The target was isoleucyl-tRNA synthetase from Rhodobacterales.

Target sequence: MDDLDQKILAALAADSSTSTSRLGRRFKVARSTVQARIERMERSGVIAGYTVKLGQAMSVRRVRATVLIGAESRAQAAIVARLKAMPEVEALHTTMGRMAMIVQIAADSTEMLDEVLDRIGQVPGITETDSMIHLSTKFDRAT

Starting minibinder sequence: SLSEEAKEFLRILLRKYENGKPKFPIVGIRVDEEGNILIHQPNVPFTEELRKRIISELKELLAQ

Computed backbone of the complex, before any changes:
Amino acid sequence: MDDLDQKILAALAADSSTSTSRLGRRFKVARSTVQARIERMERSGVIAGYTVKLGQAMSVRRVRATVLIGAESRAQAAIVARLKAMPEVEALHTTMGRMAMIVQIAADSTEMLDEVLDRIGQVPGITETDSMIHLSTKFDRAT
Amino acid sequence: SLSEEAKEFLRILLRKYENGKPKFPIVGIRVDEEGNILIHQPNVPFTEELRKRIISELKELLAQ
Repeated sequence: MDDLDQKILAALAADSSTSTSRLGRRFKVARSTVQARIERMERSGVIAGYTVKLGQAMSVRRVRATVLIGAESRAQAAIVARLKAMPEVEALHTTMGRMAMIVQIAADSTEMLDEVLDRIGQVPGITETDSMIHLSTKFDRAT
Repeated sequence: SLSEEAKEFLRILLRKYENGKPKFPIVGIRVDEEGNILIHQPNVPFTEELRKRIISELKELLAQ
């Protein structure tokens, strides 16, 4: 991964619709060089894929919560697998604290949020949850 | 003060506890100084005493 690869990757991360011709002019290299670098990064898995950002008209208002999960230690791997299968669970982190895991939930409605919290609580090995229901998201930096 | 979204969620919970028998009951619910709803759910059996306590707490929160 050289300096040109990193510049191409940063530009695509900011706007993946940027053409190879535009990148070539921007970085003062041949279009074919940019294309070969992108194809190599795709084959090697440096670029795992592409996604789209939905416009505001297509956006569904989501209700969010942060859930701390207390769990039996031997059950932790099975719990992670069960929660990974739930599309409303957007992230799961293990912690060094008393509560074994932190999950981030997004649901399409407040009724769905309640249903998700119930489903989480019914996962075998979970001994307790502490949930904070979010009011609104003021900003969110994508990683 | 509670947002309308927070009140709607509390109303959903109130109906749930008035009409049902949750397997993973809320034991504690509160609203912090910033207005966030905080819910504690230990893995304990549902009881009618717990139902009455949670309904009372939800009604108090909604009355604010």

All structures and binding effects described here were predicted by computation, and none was measured.

In the first round, the binder replacement Pro42→Lys was computed to be favorable. Proline, in the binder's second strand, had only grazed target Thr127 and Glu128, whereas lysine lay against Glu128. Binder His40 also gained a hydrogen bond to target Glu128 and packing against Asp130, although binder Gln41 lost its side-chain hydrogen bond to target Thr129. A flexible, positive residue probably suited this acidic strand better than rigid proline. The variant became the current lead.

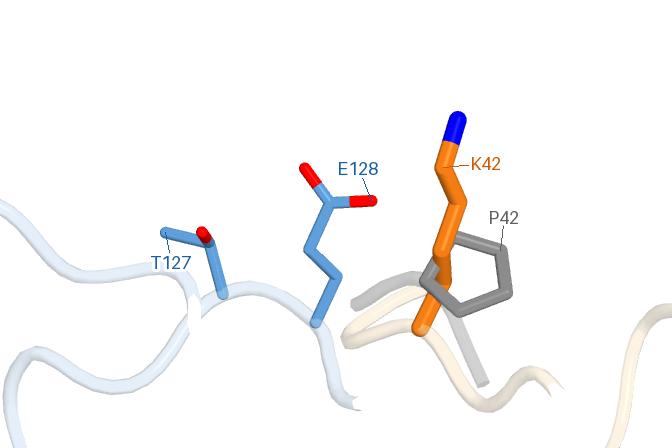
Pro42→Lys beside target Thr127 and Glu128, with the old side chain in gray, the new one in orange and target residues in blue. In every panel, a dashed line is a polar contact in that particular model; only those that persist from model to model count as bonds in the text.

Ile12→Val, in the binder's first helix, was computed to be neutral in round 2. Isoleucine had rested against Thr110 and Glu111 on the target helix, and valine, one carbon smaller, reached only Glu111. The contact with Thr110 appeared dispensable at this position, and the lead kept isoleucine.

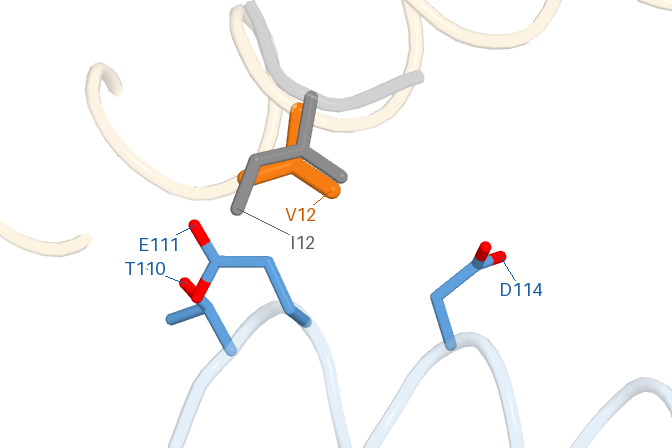
Ile12→Val with target Thr110, Glu111 and Asp114.

Round 3 introduced Gln41→Asp into the second strand, with an unfavorable computed effect. Aspartate preserved the backbone hydrogen bond to target Thr129 and added one through its side chain, but binder Lys42 came away from target Glu128. That loss, or the cost of bringing negative charge to an already acidic surface, may have outweighed the new bond. Gln41 was retained.

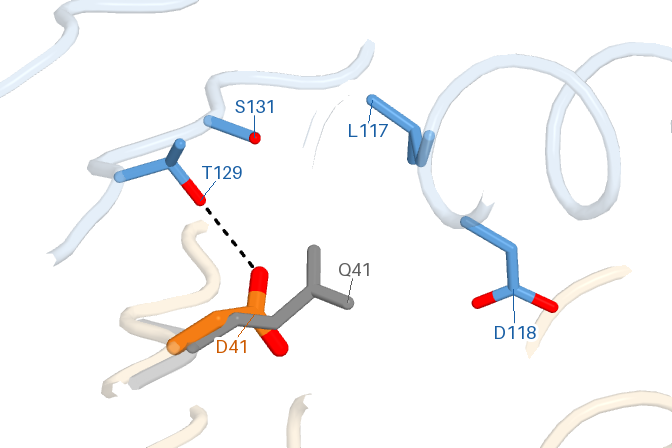
Gln41→Asp among target Leu117, Asp118, Thr129 and Ser131.

In round 4, Ile37→Arg was computed to be unfavorable. This second-strand isoleucine had both packed against target Ile133 and formed a backbone hydrogen bond with it. Arginine did neither and merely brushed target Ser131 and Met132, while binder Glu5 picked up a contact with target Leu135. A long, charged side chain was probably a poor partner for the nonpolar Ile133, and the lead was unchanged.

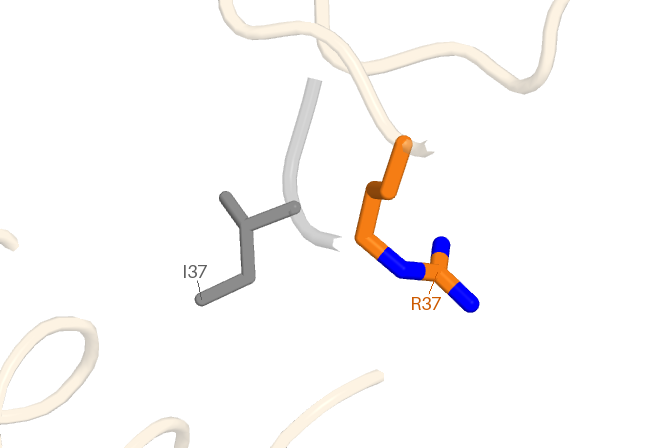
Ile37→Arg, with the previous binder superimposed on the new pose.

For Glu5→Leu in round 5, the computed effect was favorable. Glutamate, early in the first helix, had formed a salt bridge with target Arg61; leucine instead settled against target Val63 and Thr110. Binder Glu8 also gained packing against Thr110, while binder Ile39 lost its contact with target Ile133. Covering nonpolar surface here may have been worth more than the charge pair. This design, carrying Leu5 and Lys42, became the current lead.

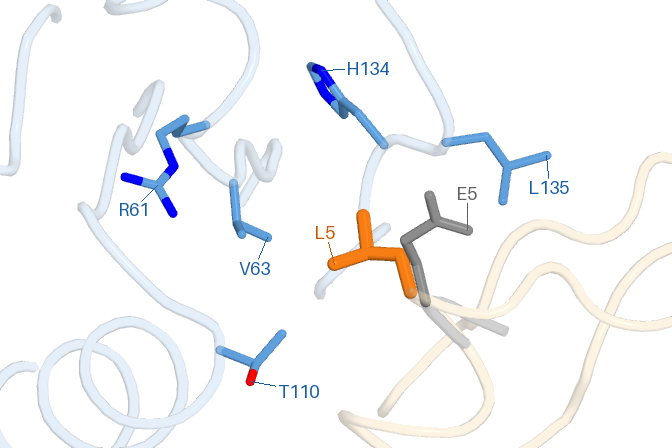
Glu5→Leu with target Arg61, Val63, Thr110, His134 and Leu135.

Round 6 tested Asn36→Val, which was computed to be strongly unfavorable. Asparagine had lain against target Met132, but valine packed against target Ile133 and took over the backbone bond previously made by binder Ile37. Binder Leu38 and His40 formed new backbone bonds with target Ser131 and Thr129, respectively, indicating that the strand pairing had slipped by one residue. Binder Phe24 also lost contact with target Glu128, as did binder Leu5 with target Thr110. Valine generally suits strands, but here it seemed to promote a poorer alignment, and Asn36 stayed.

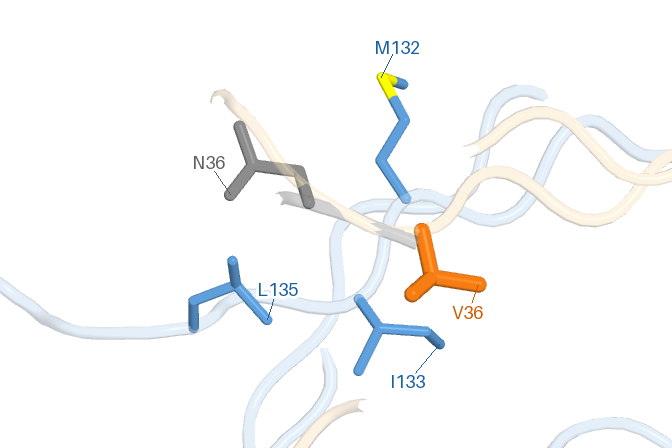
Asn36→Val near target Met132, Ile133 and Leu135.

The loop replacement Glu34→Asp made no appreciable computed difference in round 7. Both acidic side chains sat at the margin of the interface, scarcely reaching target Leu135. Binder Leu5 lost its contact with target Thr110 without evident cost, and the lead kept Glu34.

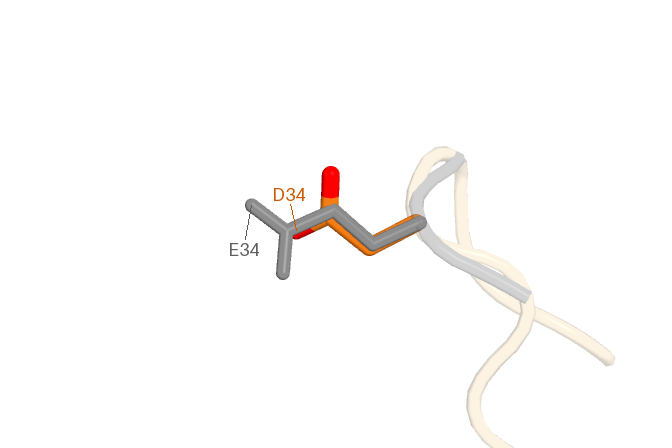
Glu34→Asp, with no target residue near enough to be shown.

In round 8, Phe9→Trp in the first helix was computed to be neutral. Phenylalanine had contacted target Thr110, Leu113, Asp114 and Ile133; the larger ring kept Thr110 and Ile133 but exchanged the others for Leu117. Binder Leu5 shifted from target Thr110 to Ile133, while binder Ile37 lost both its packing and its backbone bond there. The new nonpolar contacts may have offset these losses. Phe9 remained in the lead.

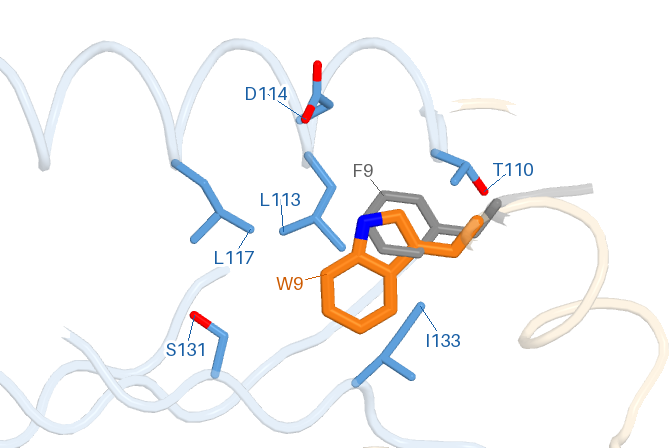
Phe9→Trp among target Thr110, Leu113, Asp114, Leu117, Ser131 and Ile133.

Round 9 examined Ile37→Asn, and the computed outcome was unfavorable. Asparagine made only glancing contact with target Ser131, Met132 and Ile133, giving up isoleucine's packing and backbone bond. Since a small polar residue and the long, charged arginine both fared worse, the position appeared to prefer a hydrophobic side chain. Isoleucine was kept.

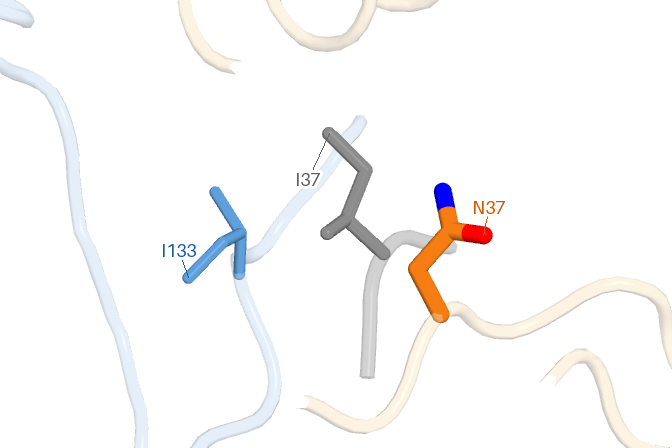
Ile37→Asn beside target Ile133.

With Ile12→Thr in round 10, predicted binding was essentially unchanged. Threonine maintained the packing against target Thr110 and Glu111 and hydrogen-bonded to Thr110, while binder Arg15 gained a salt bridge with Glu111. In exchange, Thr110 lost its contact with binder Leu5 and its hydrogen bond with binder Glu8. Position 12 thus tolerated both smaller branched residues, though neither was adopted.

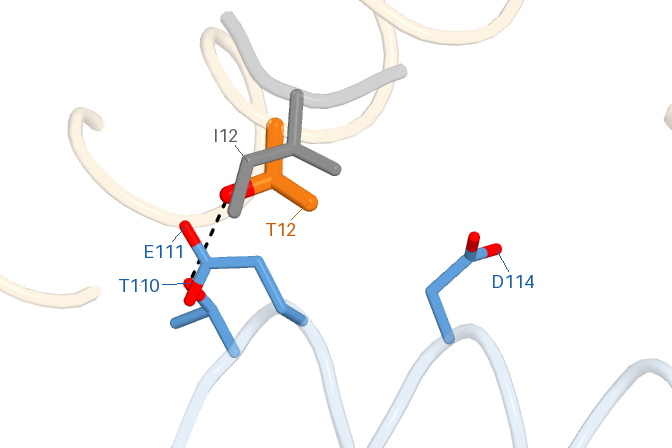
Ile12→Thr with target Thr110, Glu111 and Asp114.

Ile39→Val, in round 11, was computed to be neutral. Either residue supported the second strand's backbone hydrogen bond to target Ser131, although with valine, binder Leu5 no longer met target Thr110. Ile39 had already stopped packing against target Ile133 in the current lead, which may explain why trimming it mattered little. The replacement was not carried forward.

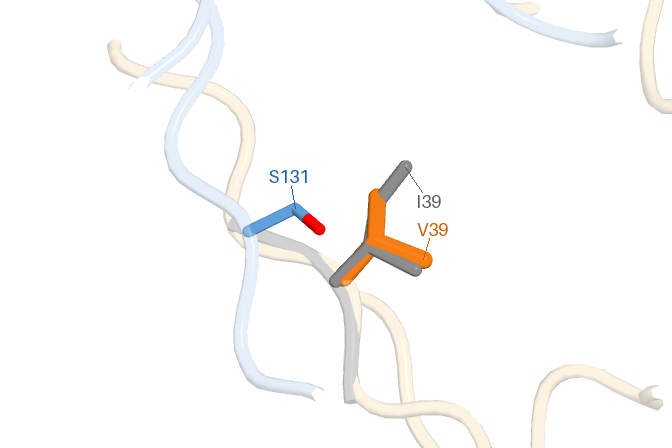
Ile39→Val next to target Ser131.

Round 12 placed His40→Arg in the same strand, with a neutral computed result. Histidine had packed against and hydrogen-bonded to target Glu128 and Asp130, and had also bonded to the backbone of Thr129. Arginine replaced this network with a salt bridge to Asp130. The charge pair apparently compensated without adding anything, and the lead retained histidine.

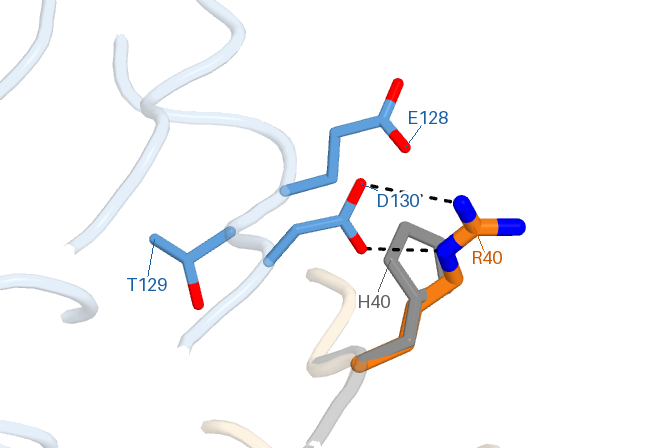
His40→Arg facing target Glu128, Thr129 and Asp130.

In round 13, Ser3→Ala left predicted binding about level with the current lead. This loop position near the binder's amino terminus hardly reached target Leu135 with either residue, so the serine hydroxyl probably contributed little. The contact between binder Leu5 and target Thr110 again disappeared without a clear penalty. Ser3 stayed.

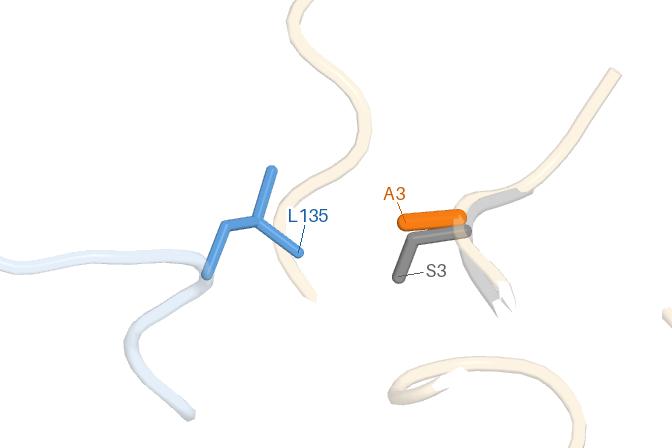
Ser3→Ala near target Leu135.

The first-helix replacement Glu8→Tyr was computed to be unfavorable in round 14. Glutamate had packed against and hydrogen-bonded to target Thr110, despite lying near the like charge of target Glu111. Tyrosine removed that repulsion, touched both residues and hydrogen-bonded to Glu111 instead, and binder Ile39 regained contact with target Ile133. However, binder Leu5 separated from target Val63. That loss may have mattered most, but the mixed changes offered no clear explanation. Glu8 was retained.

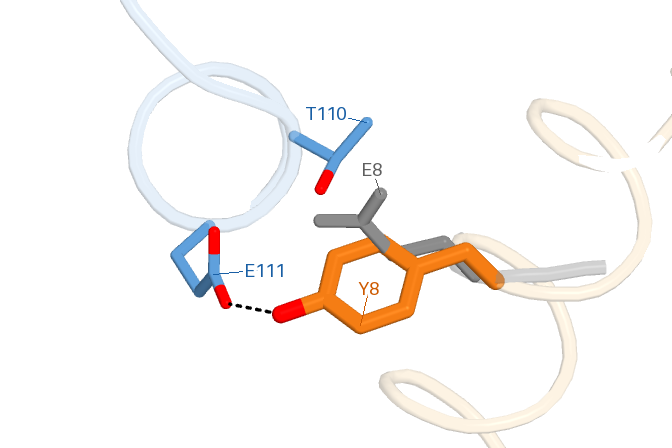
Glu8→Tyr beside target Thr110 and Glu111.

Round 15 brought Leu13→His to the same helix, and its computed effect was unfavorable. Leucine had only skimmed target Asp114, whereas histidine pressed against it and formed a hydrogen bond. At the same time, binder Phe9 lost its packing against target Thr110 and Asp114. The added polar contact seemed to come at the expense of the neighboring aromatic ring's fit, and the lead kept leucine.

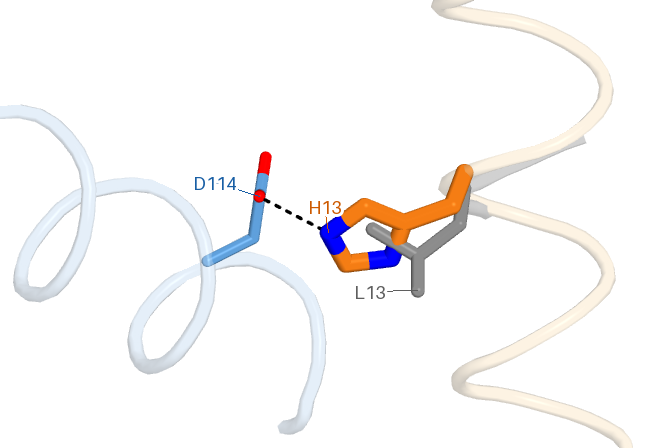
Leu13→His next to target Asp114.

In round 16, Lys16→Ala was computed to be unfavorable. From the first helix, lysine had lain against target Asp114 and formed salt bridges with both Asp114 and Asp118. Alanine was uncharged and almost out of reach of Asp114, and binder Leu5 also lost contact with target Thr110. Because that Leu5 contact had vanished in several neutral rounds, the missing salt bridges were the likelier cause. Lys16 was kept.

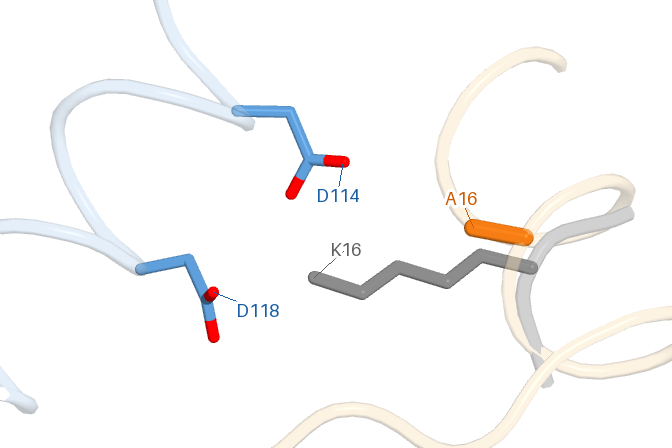
Lys16→Ala with target Asp114 and Asp118.

The best design overall was Glu5→Leu/Pro42→Lys. It was computed to be far more favorable than the starting minibinder, and its interface was predicted with confidence.

Final sequence: SLSELAKEFLRILLRKYENGKPKFPIVGIRVDEEGNILIHQKNVPFTEELRKRIISELKELLAQ

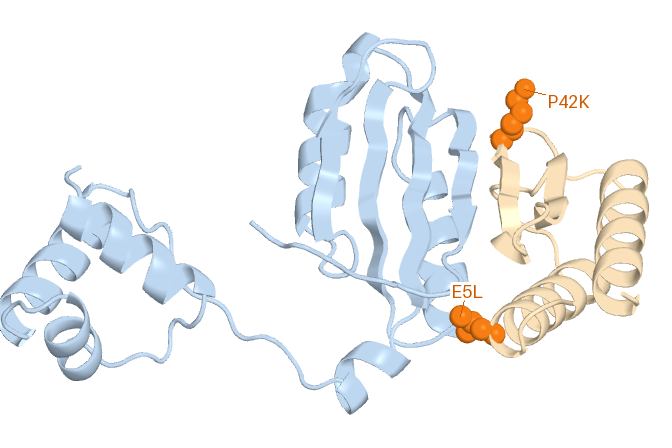
The final complex, with the target in pale blue, the binder in pale orange and the Glu5→Leu/Pro42→Lys side chains as orange spheres.

Taken together, the predictions favored a binder that paired one strand with the target's strand and laid a helix against the adjoining target helix. Backbone bonds joined binder Ile37, Ile39, Gln41 and Asn43 to target Ile133, Ser131, Thr129 and Thr127, respectively, with binder Phe24 packed alongside. Hydrophobic side chains were preferred at binder position 37, against target Ile133, and at position 5, against target Val63, while either aromatic residue tested served at position 9. The acidic surface was best met by binder Lys16 at target Asp114 and Asp118, binder Lys42 at target Glu128, and histidine or arginine at binder position 40. Binder positions 3, 12, 34 and 39 accepted modest changes without benefit.

The predictions disfavored polar or charged residues at binder position 37, aspartate at 41, removal of the lysine at 16 and, most strongly, valine at 36, which shifted the strand pairing. They also weighed against tyrosine at 8 and histidine at 13, where a new hydrogen bond came with the loss of a neighbor's packing.